Designing a minibinder against a bacterial CdiA-CT RNase A domain

The target was a bacterial CdiA-CT RNase A domain-containing protein from Eubacteriales.

Target sequence: MDKNGGHIQQRHVGKSNEFLLNRAAKERLDATSFSNKRTATKAIQENIRKNADQISNWLNNPKANYPLTLETTHQYPIGYGVKTTSGVMRGKKLYPKASKNVTYDLTSSKVFIVKDPQMPNKYKIITAYPVID

Starting binder sequence: GKLEARKIYRDKNGEIALYIRVEAERLKDKIKVHVEVLVYGDARSVNLDVPVDPDDDDNDFERVKRAESEGYEPVRIRIKVEKNKIIIEKLN

The predicted pose of the binder on its target:
Amino acid sequence: MDKNGGHIQQRHVGKSNEFLLNRAAKERLDATSFSNKRTATKAIQENIRKNADQISNWLNNPKANYPLTLETTHQYPIGYGVKTTSGVMRGKKLYPKASKNVTYDLTSSKVFIVKDPQMPNKYKIITAYPVID
Amino acid sequence: GKLEARKIYRDKNGEIALYIRVEAERLKDKIKVHVEVLVYGDARSVNLDVPVDPDDDDNDFERVKRAESEGYEPVRIRIKVEKNKIIIEKLN
Repeated sequence: MDKNGGHIQQRHVGKSNEFLLNRAAKERLDATSFSNKRTATKAIQENIRKNADQISNWLNNPKANYPLTLETTHQYPIGYGVKTTSGVMRGKKLYPKASKNVTYDLTSSKVFIVKDPQMPNKYKIITAYPVID
Repeated sequence: GKLEARKIYRDKNGEIALYIRVEAERLKDKIKVHVEVLVYGDARSVNLDVPVDPDDDDNDFERVKRAESEGYEPVRIRIKVEKNKIIIEKLN
């Protein structure tokens, strides 16, 4: 786990089904967790390795001041989560609806990085989590 | 294909306090929307299908001009990011 692993671990590692169901229902957003710290580290490292060209292009683009989102699919399960889908309209507002079920065996990860001139590789990971489709 | 929009808000120290990324793909009767939000590194995301009227008209000339060259029709949405949630409102 890198220097920002505490944020990932606090929010997205080994979370209970109850935590994820409550978070998704309350916040009306997808809520996912890596199965454990070892799996999170492995998935994040693979994600970074497989996206090396995208990272290099982003680093070399001086106009890219935004966080870079990196996604990959792994050949092993990495976590589980609760999906939020379109819900009901109340007037003109959409109220997303969280699933009441946990989806297991997620296989894709998402990693967010930001440029950081102080790092040897010139970026740092700010968070990561499994993707739920 | 897909359209992407970003908004970044930084605090007085230069840290990213809020980052929003919206990725959208127009189909005939809906827009598939993916929204990512970071609040000081706390990330959340959601996927939504936003129903659209196939006969809707242009609401933003410059964005429509670009989208029309690719066959897209504009839909206007407002995204509000509150402490713990994303609120999406269809404006047209």

Every structure and outcome below was predicted by computation, and none was measured at the bench.

1. Bearing the D42E and S45H mutations, the binder was predicted to bind less strongly than the starting design, the first template. In strand 4, D42 had formed salt bridges with the target's R11 and R23, and S45 a backbone hydrogen bond with its D30. The variant could not be placed reliably, so contacts offered no explanation.

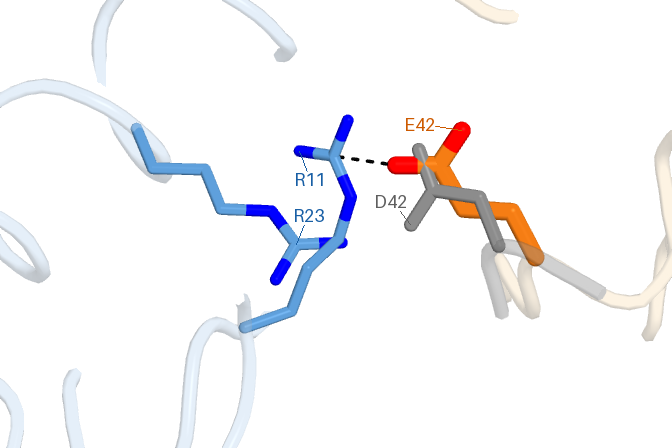
D42E beside target R11 and R23, with the old side chain in gray, the new in orange and target residues in blue. Only one of the repeated predictions is pictured each time, with dashes for its possible hydrogen bonds; the text counts only contacts that most of the models share.

2. S45E, V46A and N84H together seemed to enhance predicted affinity greatly. E45 kept the backbone bond to target D30 and, despite nearing that residue's negative charge, added a salt bridge to K110 and a hydrogen bond to Y129. The smaller A46 still touched target L29 but not T84, while loop residue H84 gave up contact with E27. The new bonds at position 45 plausibly helped, although no mutation was tested alone. This variant became the template.

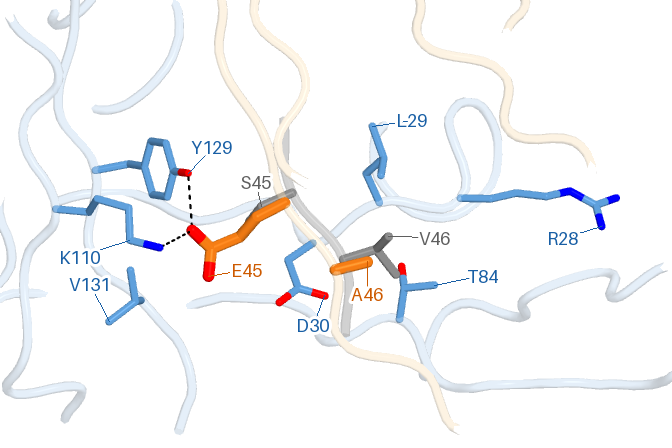
S45E and V46A among target L29, D30, T84, K110 and Y129.

3. The variant with A43D and R66V was predicted to be much looser than the template. In strand 4, A43 had rested against target F112; D43 stayed there and hydrogen-bonded to Y129. Position 66, in strand 5, only grazed the target either way. Burying a charge beside an aromatic ring may have cost more than the new bond repaid, and the binder's E36 also lost its hydrogen bond to target T69.

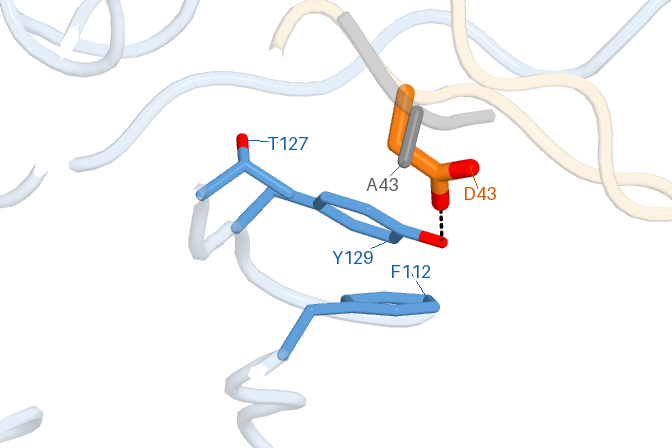
A43D near target F112, T127 and Y129.

4. With E15L, the binder was predicted to bind far less strongly. E15 lay in a loop without lasting target contact, and the variant yielded no dependable binding geometry. The contacts did not account for this result.

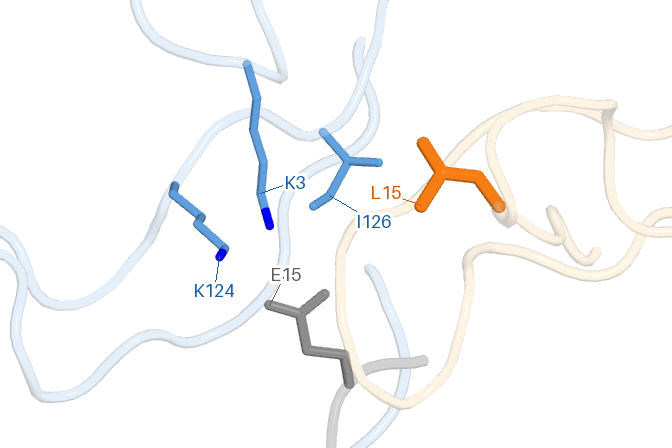
E15L, laid onto the template's pose, near target K3, K124 and I126.

5. I8T, R44I and E62R appeared to diminish computed affinity sharply. In strand 4, I44 retained contact with target L29 but could not replace the arginine's salt bridge to E27. In strand 1, T8 merely brushed target Y66, against which isoleucine had packed, and R62 in strand 5 lost a faint contact with L94. The binder shifted, breaking its backbone bond to target D30, so the damage may have spread beyond the mutated sites.

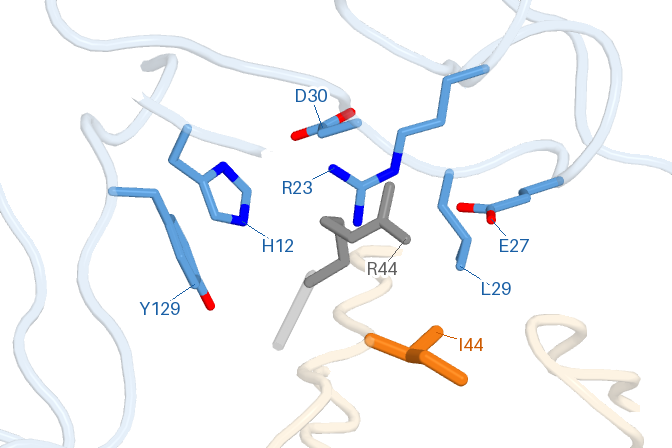
R44I near target R23, E27, L29 and D30.

6. The E15R and E68R variant was likely much looser than the template, according to the prediction. Neither new loop arginine engaged the target steadily. Removing E68 ended a like-charge approach to target E27, but the binder's V50 lost contact with target M89, and its D56 lost a salt bridge to K92. Why these distant contacts changed was unclear.

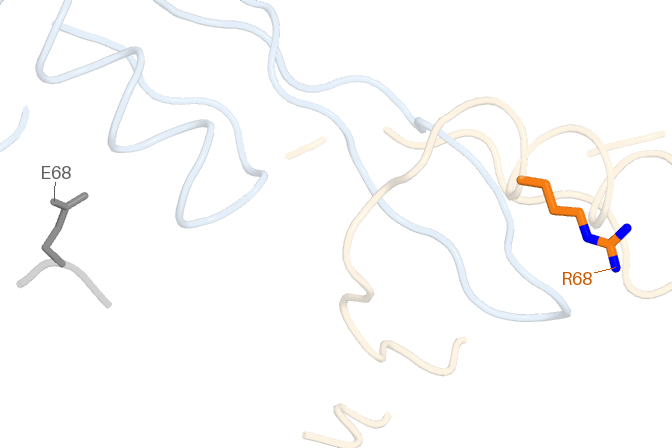
E68R, with the old binder laid onto the new pose and no target residue near enough to draw.

7. Carrying E36S and D60Q, the binder was expected to bind far less strongly. From strand 3, E36 had made a salt bridge with target K110, hydrogen-bonded to T69 and leaned on F112, whereas loop residue D60 had scarcely reached the target. Serine is short and uncharged, making position 36 the likelier cause, but the variant's placement was too uncertain to confirm this.

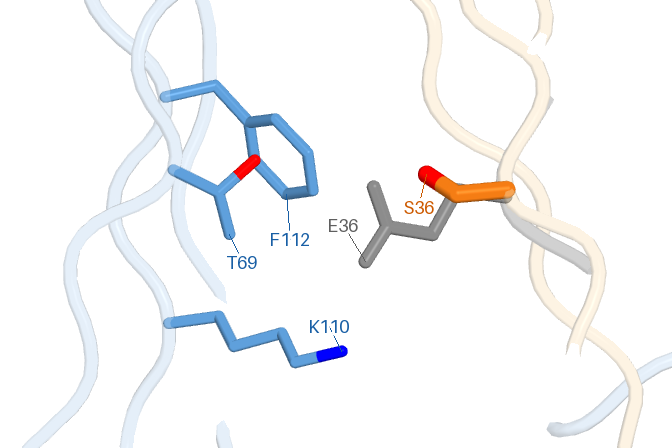
E36S beside target T69, K110 and F112.

8. D42E and K65V seemed to raise predicted affinity substantially. E42 preserved the salt bridges to target R11 and R23 while escaping the aspartate's proximity to E27. In strand 5, K65 had hardly touched the target, but V65 settled against R28 and L29, and the binder's V37 also reached L29. Better burial of that leucine was a plausible benefit. D42E had also appeared in round 1, with a different partner and template, so its own effect remained unknown. This variant became the template.

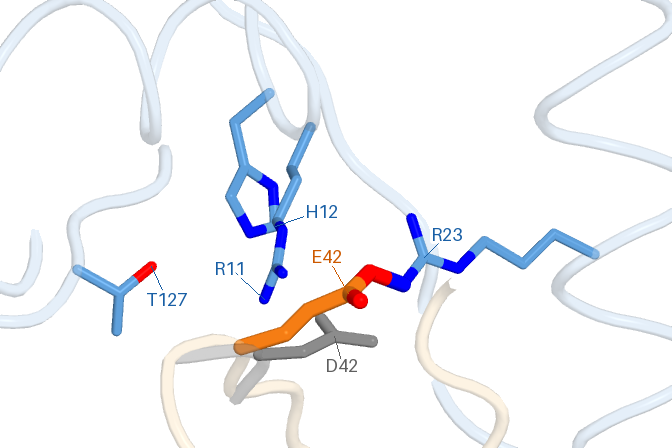
D42E among target R11, H12, R23 and T127.

9. The H34W and E45R variant was modelled as much looser than the template. In strand 3, H34 had grazed target K110, and W34 found no stable contact. R45 brought a positive charge toward K110, losing the salt bridge, the hydrogen bond to Y129 and the backbone bond to D30. Repulsion probably contributed, though the tryptophan's share could not be separated.

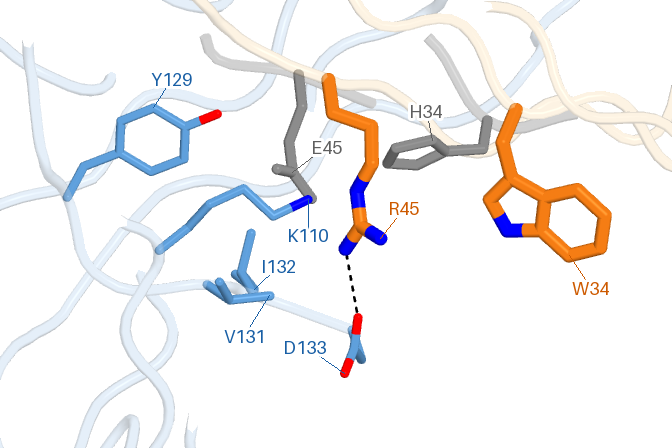
E45R and H34W near target K110, Y129 and V131.

10. Bearing I16M, V37K and G41Y, the binder was predicted to bind far less strongly. Loop residue M16 kept contact with target P67. In strand 3, K37 stayed against target L29 and added a salt bridge to E27, while Y41 reached N4 and H7 from a loop where glycine had skimmed I126 and T127. The binder's R63, however, lost contacts with target R28 and T84. Perhaps the loop needed glycine's flexibility, or lysine suited the leucine poorly; the contacts did not settle it.

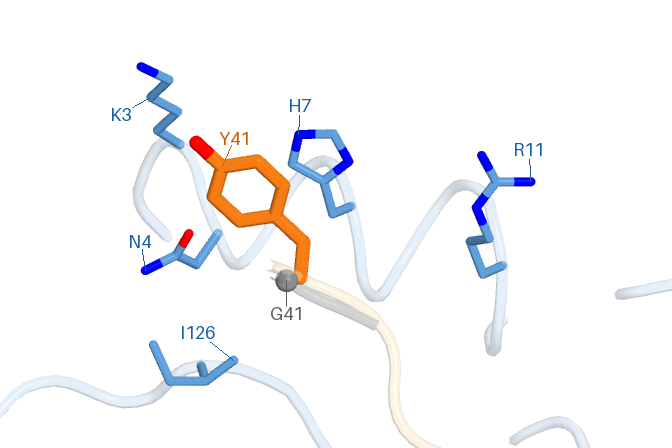
G41Y near target N4, H7, R11 and I126.

11. R63F alone seemed to enhance computed affinity. In strand 5, R63 had hydrogen-bonded to target T84 and the backbone of R28 and T85, but had held its positive charge close to R28. F63 instead nestled against target L94 and P96. Elsewhere, the binder's V35 reached target L29, its L48 met T84, and its G41 backbone bonded to T127. Hydrophobic packing and relief from repulsion apparently outweighed the lost hydrogen bonds. This variant became the template.

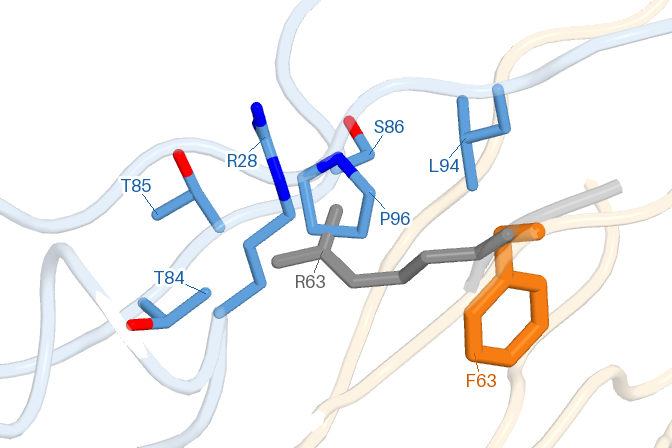
R63F among target R28, T84, T85, L94 and P96.

12. The L48E variant was predicted to be looser than the template. In strand 4, L48 had lain against target T84, T85, S86 and P96. Glutamate hydrogen-bonded to T84 and the S86 backbone but packed less extensively, and the binder's V35 lost contact with target L29. These bonds probably failed to repay the cost of drawing a charge out of water.

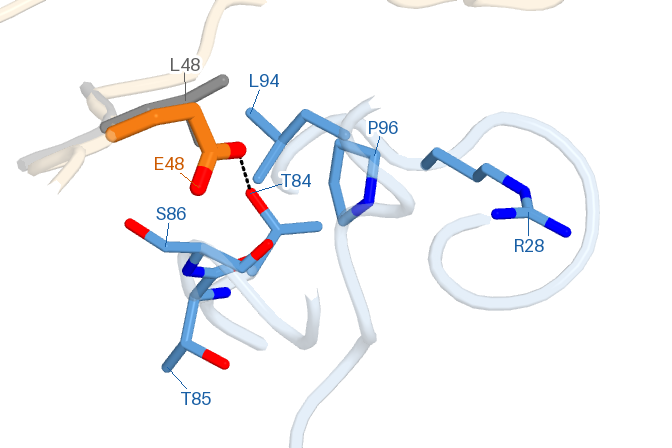
L48E beside target T84, T85, S86 and P96.

13. With E45P, the binder was expected to bind less strongly. Proline retained the backbone bond to target D30 and still touched Y129, but lost the salt bridge to K110, the hydrogen bond to Y129 and contact with V131. New hydrogen bonds from the binder's H34 and E36, to target K110 and T69 respectively, apparently did not compensate.

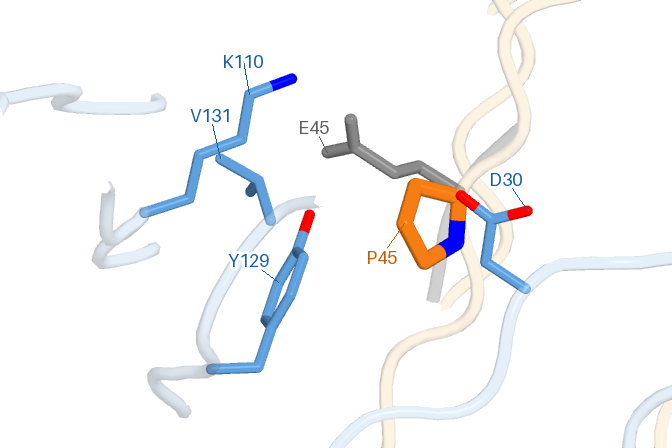
E45P near target D30, K110, Y129 and V131.

14. E45Q seemed to leave predicted affinity intact, and the template was kept. Glutamine preserved the contacts with target D30, Y129 and V131, replacing the salt bridge to K110 with a hydrogen bond. Read alongside the proline and arginine variants, this suggested that position 45 needed reach and a hydrogen-bond acceptor more than a negative charge.

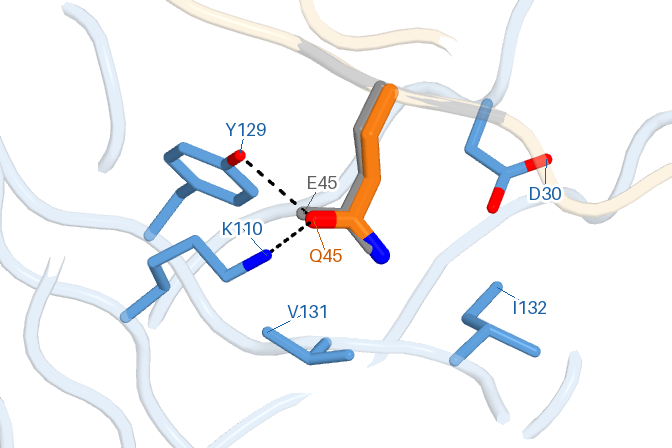
E45Q near target D30, K110, Y129 and V131.

15. The D49Q and V64E variant was computed to be roughly on par with the template, which stayed in place. In strand 4, position 49 bonded to target S86 through its backbone, which glutamine did equally well. In strand 5, V64 had only brushed target R28, whereas E64 formed a salt bridge with K93. If exposed to water, such a pairing would be expected to add little.

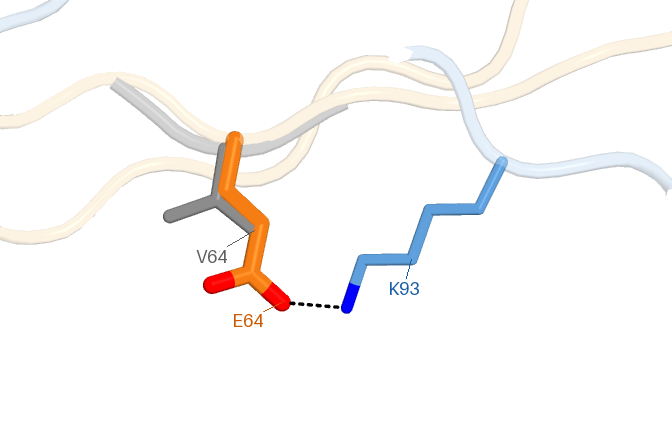
V64E beside target K93.

16. Bearing Y19T and V65N, the binder was predicted to bind far less strongly. From strand 2, Y19 had spanned target Y66, P67 and F112, but the smaller threonine reached only P67. N65 still touched target L29, now with a polar amide, and the binder's V35 lost contact with that leucine. Either mutation could have left hydrophobic surface poorly covered.

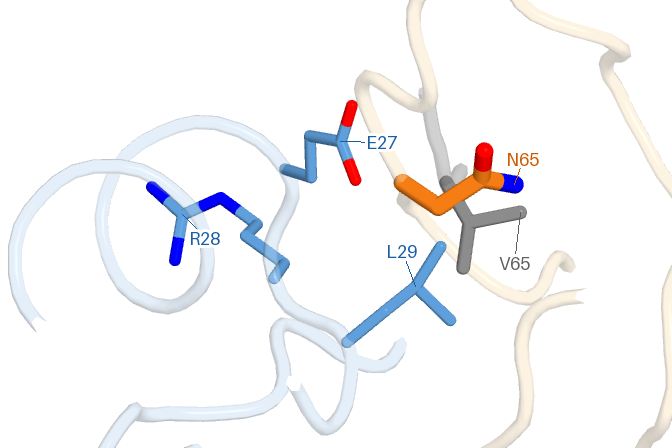
V65N near target E27, R28 and L29.

17. I16M, E36R and E62N seemed to diminish predicted affinity. R36 still touched target F112 but faced K110 with a like charge in place of a salt bridge. M16 no longer held target P67, and the binder's R6 and Y19 lost contacts nearby. N62 kept the backbone bonds that E62 had made with target K92 and L94. Charge reversal and lost packing were therefore the likelier causes.

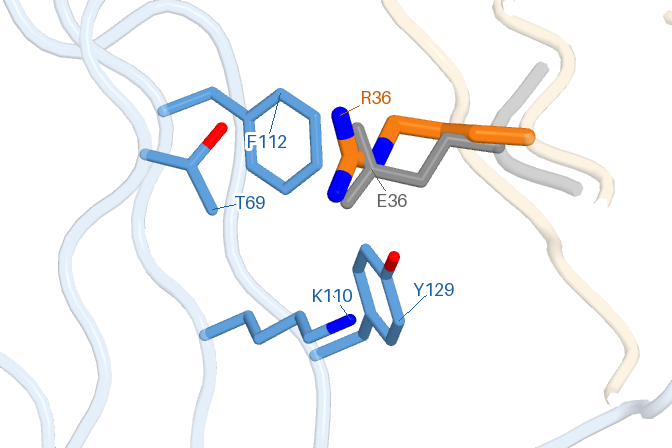
E36R near target T69, K110 and F112.

The best design was the template from round 11, which carried D42E, S45E, V46A, R63F, K65V and N84H. It had a confidently modelled interface and was predicted to bind far more strongly than the starting design.

Final binder sequence: GKLEARKIYRDKNGEIALYIRVEAERLKDKIKVHVEVLVYGEAREANLDVPVDPDDDDNDFEFVVRAESEGYEPVRIRIKVEKHKIIIEKLN

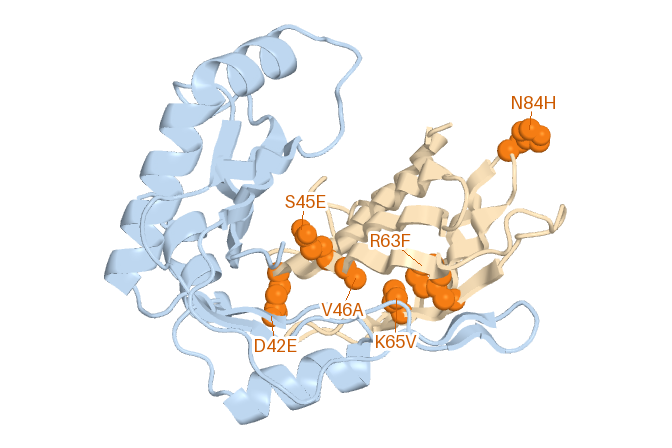
The final complex, with the target in pale blue, the binder in pale orange and side chains that differ from the start as orange spheres.

The predictions favored a binder whose strands 4 and 5 paired with the target's backbone and supported several hydrophobic patches. Binder F63 covered target L94 and P96, with L48 alongside; V35, A46 and V65 gathered around target L29; and Y19, L38 and a small A43 met target F112. The clearest evidence, from single mutations, supported phenylalanine over arginine at binder position 63, leucine over glutamate at 48, and glutamate or glutamine over proline at 45, facing target K110 and Y129.

Less directly, the predictions favored an acid at binder position 36 for target K110, another at 42 for R11 and R23, and arginine at 44 for E27. Binder positions 49 and 64 appeared tolerant. They disfavored positive charges facing target K110 or R28, polar replacements within the hydrophobic patches, and leucine at binder position 15, although that last effect remained unexplained.